# Antibody Fv design against ferrous iron transport protein A

The target was ferrous iron transport protein A from an Acholeplasmataceae bacterium.

Target sequence: MRRIVLPKDKKVEDCFYIENDKVITLNNLKKNQIAKVLKIDIPSSTLRRRLLDMGLTKNTEVMVVNVAPFGSPITIKLRDYQLSVRKKDLENVIVEVIS

Starting Fv (heavy chain H: and light chain L:, each numbered sequentially; target residues are unprefixed): VH: QVQLVQSGAEVKKPGASVKVSCKASGYTSTKYSSSWVRQAPGQGLEWMGVIQRDGNILYAQKLQGRVTMTTDTSTSTAYMELRSLRSDDTAVYYCARNNGKRANVWGQGTTVTVSS VL: DIQMTQSPSSLSASVGDRVTITCRASEDVFKYLSWYQQKPGKAPKLLIYAAKNLATGVPSRFSGSGSGTDFTLTISSLQPEDFATYYCQQYLYRRTFGQGTKLEIK

Every structure and outcome here is a model's prediction, not a lab measurement.

## Round 1: H:Gln52 to His, H:Gly100 to Leu

H:Gln52 rested against the target's Asp21, and H:Gly100 made a backbone hydrogen bond with Tyr17. The variant came back with a predicted loss in affinity. It could not be placed reliably. Leucine may have disturbed a loop shape that needed glycine, but neither mutation was tested alone.

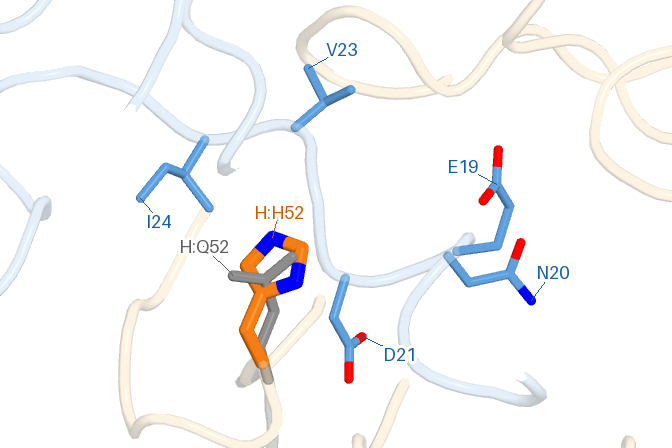
H:Gln52 to His near Glu19, Asp21 and Ile24, with the old side chain gray, the new one orange and target residues blue. In every panel, a dashed line is a polar contact in that particular model; only those that persist from model to model count as bonds in the text.

## Round 2: H:Arg53 to Val, L:Tyr93 to Asn

H:Arg53 touched Phe16 and formed a salt bridge with Asp21, while L:Tyr93 hydrogen-bonded to Asp41 and touched Ile94. Predicted binding was essentially unchanged, so the starting design remained the current lead. In a shifted pose, H:Val53 met Ile18 and bonded to Asp21 through its backbone, while L:Asn93 kept only Ile94. New contacts perhaps offset the lost ones.

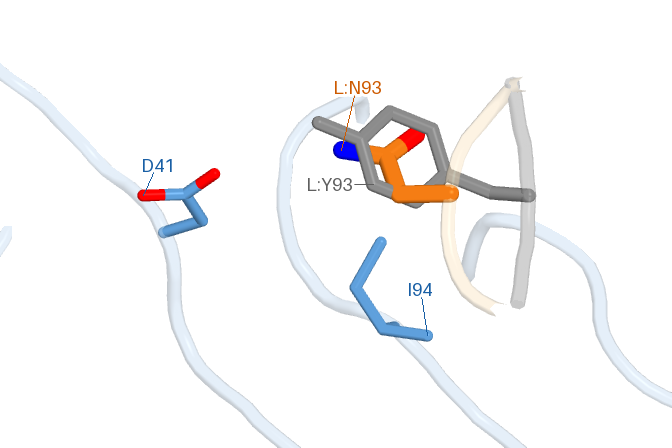
L:Tyr93 to Asn beside Asp41 and Ile94, with the old binder laid onto the new pose.

## Round 3: H:Leu58 to Ile, L:Leu92 to Asn

H:Leu58 only grazed Thr25; L:Leu92 touched Val23 and made a backbone hydrogen bond to Asn20. The predicted verdict was an improved binder, which became the current lead. H:Ile58 settled against Ile24, L:Asn92 kept the backbone bond, and H:Ile57, H:Gln61 and H:Gln64 gained contacts. Better hydrophobic packing may have helped, though credit cannot be split between the mutations.

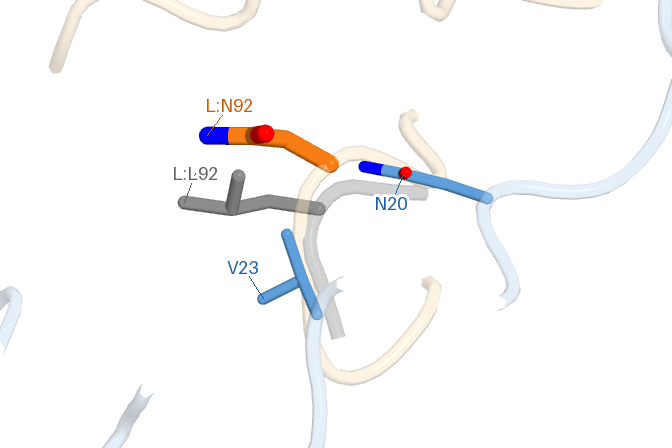
L:Leu92 to Asn beside Asn20 and Val23.

## Round 4: H:Ile57 to Gly

The backbone of H:Ile57 hydrogen-bonded to Asn28. This mutation made for a far worse binder in the model, with no dependable pose. Glycine can form the same bond, so its flexibility may instead have loosened CDR-H2.

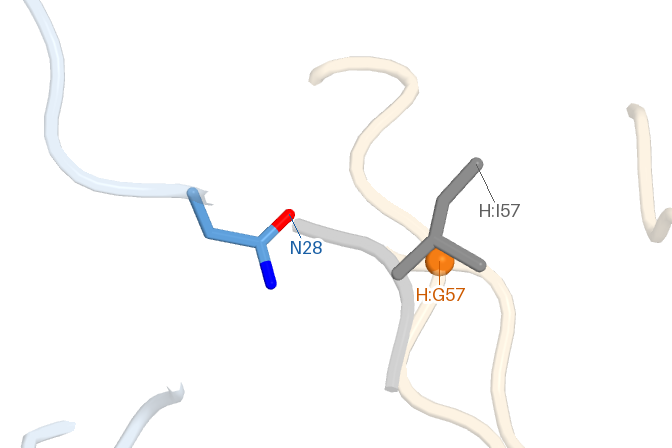
H:Ile57 to Gly near Asn28, with the variant laid onto the earlier pose.

## Round 5: L:Tyr32 to Asn

L:Tyr32 leaned on Asn20. The variant brought no real change in predicted affinity and was not kept. L:Asn32 hardly reached Asn20, suggesting that the ring contributed little at this stage.

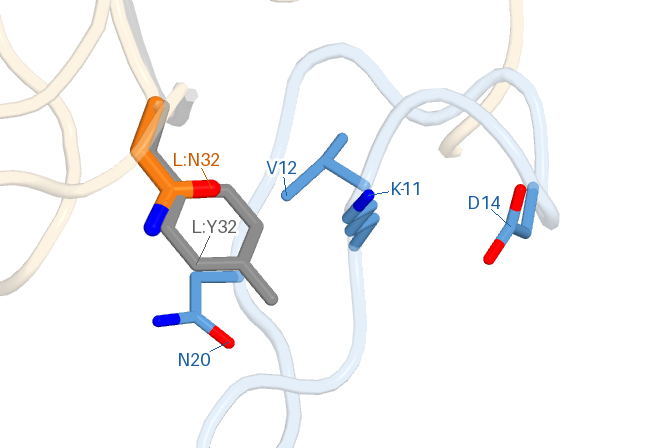
L:Tyr32 to Asn with Asp14 and Asn20.

## Round 6: L:Tyr91 to Gln

L:Tyr91 hydrogen-bonded to the Tyr17 backbone and lay against Ile18 and Glu19. The variant showed better predicted binding and became the current lead. L:Gln91 still touched Ile18 and Glu19, and gained a backbone bond with Asn20 as L:Asn92 lost its own. The slimmer side chain probably let this target loop sit closer, since L:Tyr32 and L:Arg95 also gained packing with Glu19.

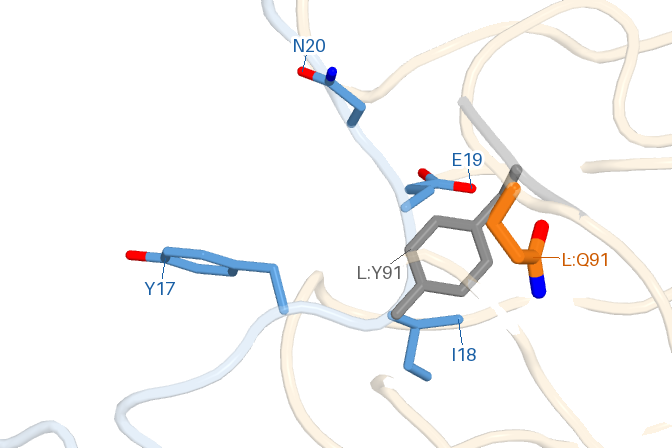
L:Tyr91 to Gln along Tyr17, Ile18, Glu19 and Asn20.

## Round 7: H:Asn56 to Lys, L:Tyr32 to Met

H:Asn56 touched Asn28 and hydrogen-bonded to Lys30, while L:Tyr32 covered Glu19 and Asn20. The model's verdict was a badly impaired binder with an uncertain pose. Lysine facing Lys30 could have turned a hydrogen bond into repulsion, although the methionine cannot be ruled out.

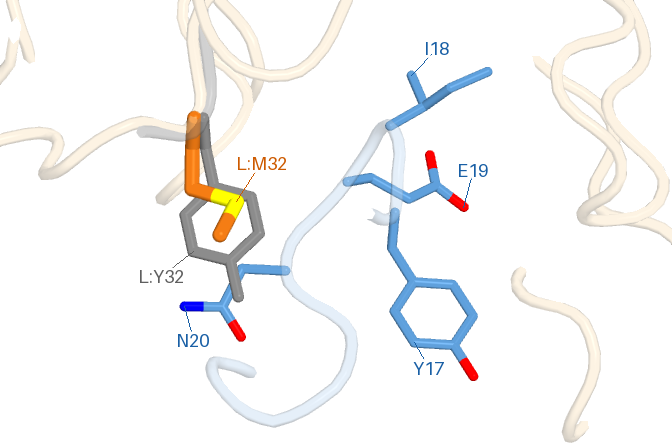
L:Tyr32 to Met near Glu19 and Asn20, with the variant laid onto the earlier pose.

## Round 8: L:Asn92 to Pro

L:Asn92 still had a hydrogen bond to Asn20, apparently through its side chain. Proline made for a much worse predicted binder. It merely brushed Val23 and Ile94, and the pose moved, breaking heavy-chain bonds to Glu19, Asn28 and Lys30. The missing amide or a constrained backbone could explain this.

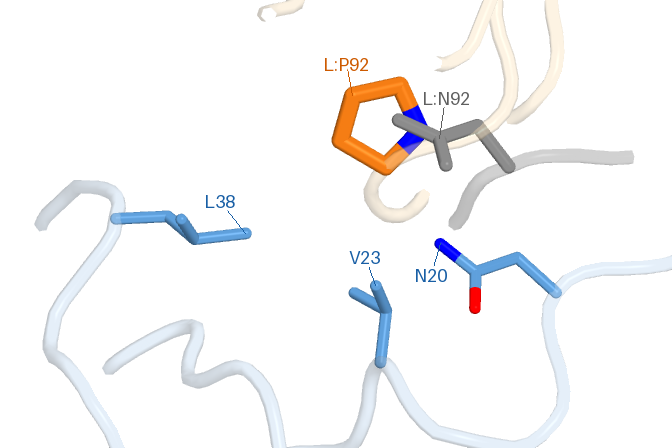
L:Asn92 to Pro among Asn20, Val23 and Leu38.

## Round 9: L:Asn92 to Leu

This mutation replaced the same Asn20 partner with the starting residue. The result was a large predicted loss in affinity. L:Leu92 only skimmed Val23, Leu38 and Ile94, and the pose shifted again. Leucine had held the original pose alongside L:Tyr91, so the asparagine's hydrogen bond may have become important in the remodelled interface.

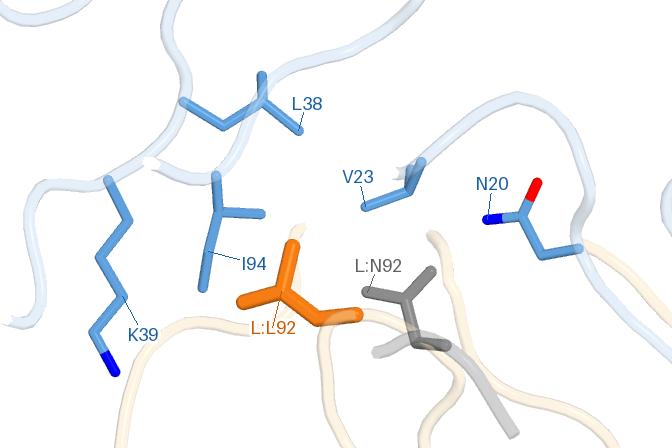
L:Asn92 to Leu among Asn20, Val23, Leu38 and Ile94.

## Round 10: L:Arg95 to Tyr

L:Arg95 lay against Glu19 and formed a salt bridge with it. The variant showed stronger modelled binding and became the current lead. L:Tyr95 kept the packing without the charge, and H:Asn56 gained contact with Ile24. Glu19 already had polar partners on the heavy chain, so a ring's snug fit may have been worth more than the salt bridge.

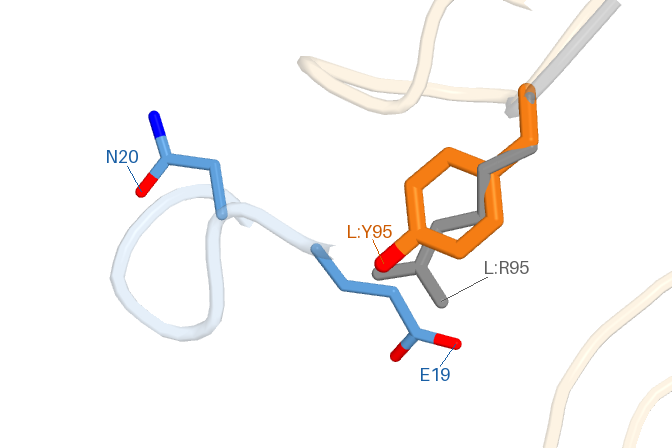
L:Arg95 to Tyr beside Glu19 and Asn20.

## Round 11: L:Arg94 to Pro

L:Arg94 formed a salt bridge with Asp41 and hydrogen-bonded to the target's Asn92 and Glu91 backbone. The prediction was a severely impaired binder. Proline made no lasting contact, and H:Gln61 and H:Gln64 lost contacts too. The arginine probably anchored this patch, though proline may also have distorted the loop.

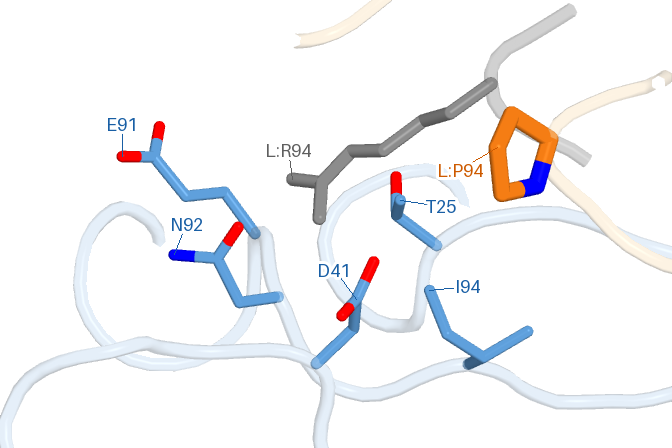
L:Arg94 to Pro near the target's Asp41, Glu91 and Asn92.

## Round 12: H:Lys101 to Tyr, L:Tyr95 to Asp

H:Lys101 rested on Tyr17, and L:Tyr95 on Glu19. Together the mutations made for a far worse predicted binder that found no trustworthy pose. Aspartate beside Glu19 suggests charge repulsion, but the heavy-chain mutation may have contributed.

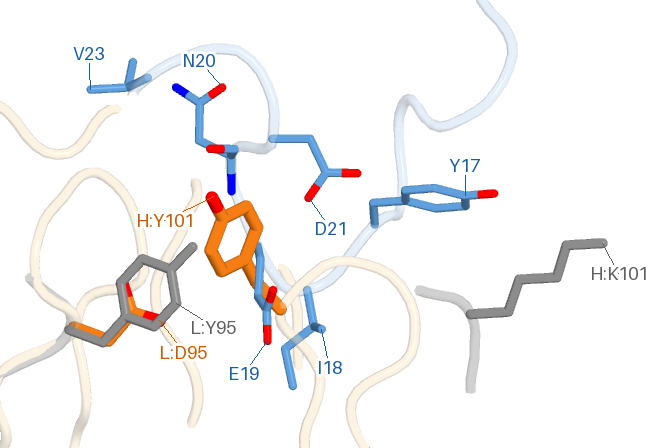
H:Lys101 to Tyr and L:Tyr95 to Asp around Tyr17 and Glu19, with the variant laid onto the earlier pose.

## Round 13: L:Glu27 to Tyr

L:Glu27 formed a salt bridge with Lys39. The variant suffered a steep drop in computed affinity. L:Tyr27 scarcely reached Leu38, so it seems to have offered nothing in exchange for the charge pair.

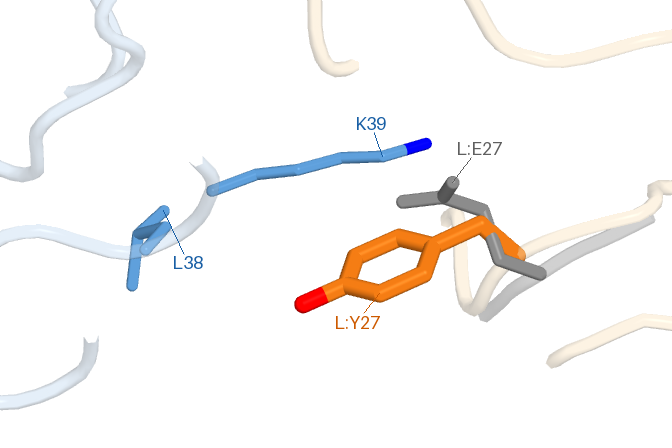
L:Glu27 to Tyr beside Leu38 and Lys39.

## Round 14: L:Tyr93 to Phe

L:Tyr93 sat against Val23, Lys39 and Ile94, and hydrogen-bonded to Lys39. The variant showed about the same predicted binding, and tyrosine stayed. L:Phe93 contacted Val23, Ile24, Thr25 and Ile94, perhaps making up for the lost hydrogen bond through packing.

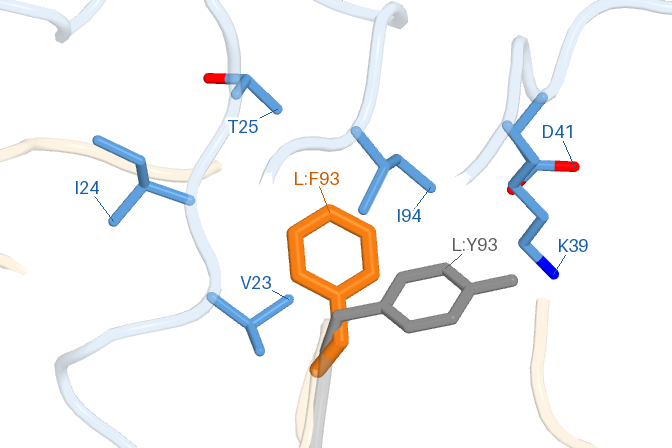
L:Tyr93 to Phe among Val23, Ile24, Thr25, Lys39 and Ile94.

## Round 15: L:Gln91 to Ile

L:Gln91 touched Ile18 and Glu19 and shared a backbone bond with Asn20. The computed verdict was an impaired binder. Isoleucine kept those contacts, but H:Asn98 lost its bond to Glu19, H:Lys101 left Tyr17, and L:Tyr49 left Phe16. A branched side chain may have fitted less well among these neighbours.

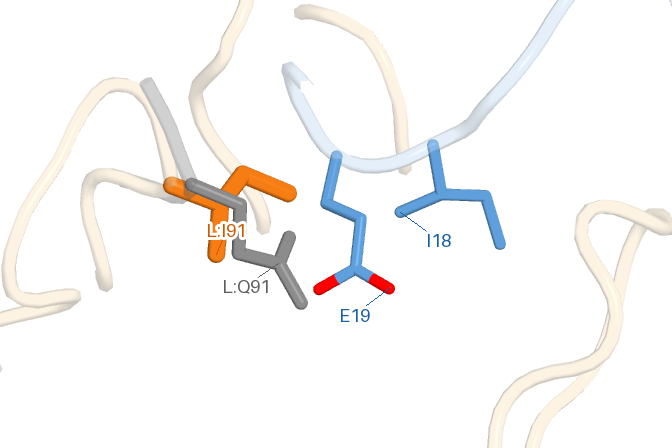
L:Gln91 to Ile beside Ile18 and Glu19.

## Round 16: H:Arg53 to Glu

H:Arg53 lay against Tyr17 and formed a salt bridge with Asp21. Glutamate made for a far worse binder in the prediction, without a credible pose. Neutral valine had been tolerated in round 2, albeit with another mutation and a shifted pose, so repulsion from Asp21 likely mattered beyond the lost salt bridge.

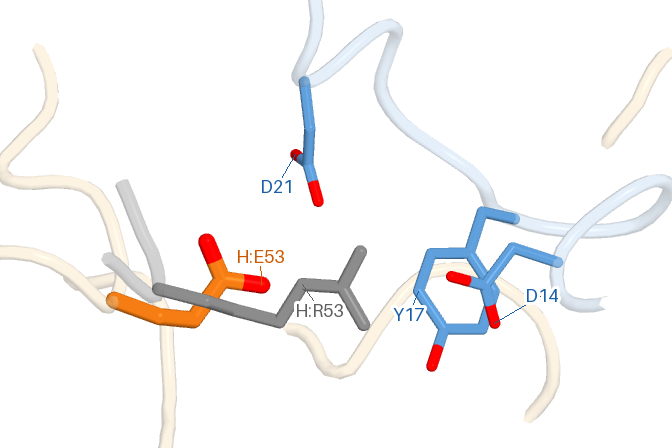
H:Arg53 to Glu near Asp14, Tyr17 and Asp21, with the variant laid onto the earlier pose.

## The final design

The best design came from round 10 and carried H:Leu58 to Ile, L:Tyr91 to Gln, L:Leu92 to Asn and L:Arg95 to Tyr. It was predicted to bind far better than the start, with a confidently modelled interface.

Final sequence: VH: QVQLVQSGAEVKKPGASVKVSCKASGYTSTKYSSSWVRQAPGQGLEWMGVIQRDGNIIYAQKLQGRVTMTTDTSTSTAYMELRSLRSDDTAVYYCARNNGKRANVWGQGTTVTVSS VL: DIQMTQSPSSLSASVGDRVTITCRASEDVFKYLSWYQQKPGKAPKLLIYAAKNLATGVPSRFSGSGSGTDFTLTISSLQPEDFATYYCQQQNYRYTFGQGTKLEIK

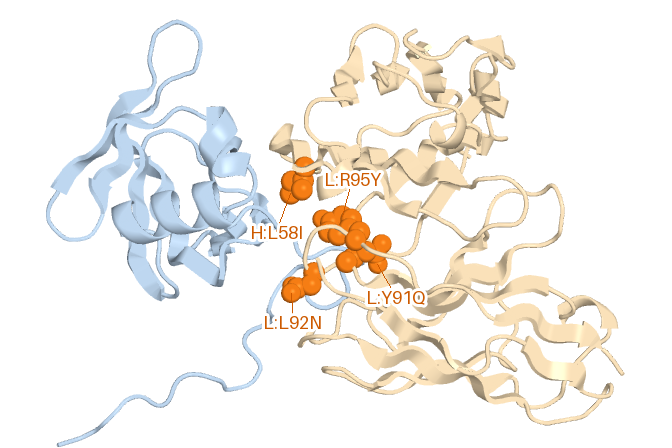
The final complex, with the target pale blue, the binder pale orange and the mutated side chains as orange spheres.

## What this target wants

The predictions favored a close fit around the target's Phe16 to Asp21 loop: slender glutamine at L:91, asparagine at L:92 bonding to Asn20, and tyrosine at L:95 against Glu19, which H:Ser33 and H:Asn98 hydrogen-bonded.

Around that loop, they favored complementary charges: H:Arg53 for Asp21, L:Arg94 for Asp41 and L:Glu27 for Lys39. Either tyrosine or phenylalanine at L:93 suited Val23 and Ile94, while H:Asn56, H:Ile57 and H:Ile58 held the surface formed by Ile24, Asn28 and Lys30.

They disfavored proline at L:92 or L:94, leucine at L:92, isoleucine at L:91, glycine at H:57, tyrosine at L:27 and an acid facing Asp21. An acid near Glu19 and lysine near Lys30 also looked risky, though each was tested only alongside another mutation.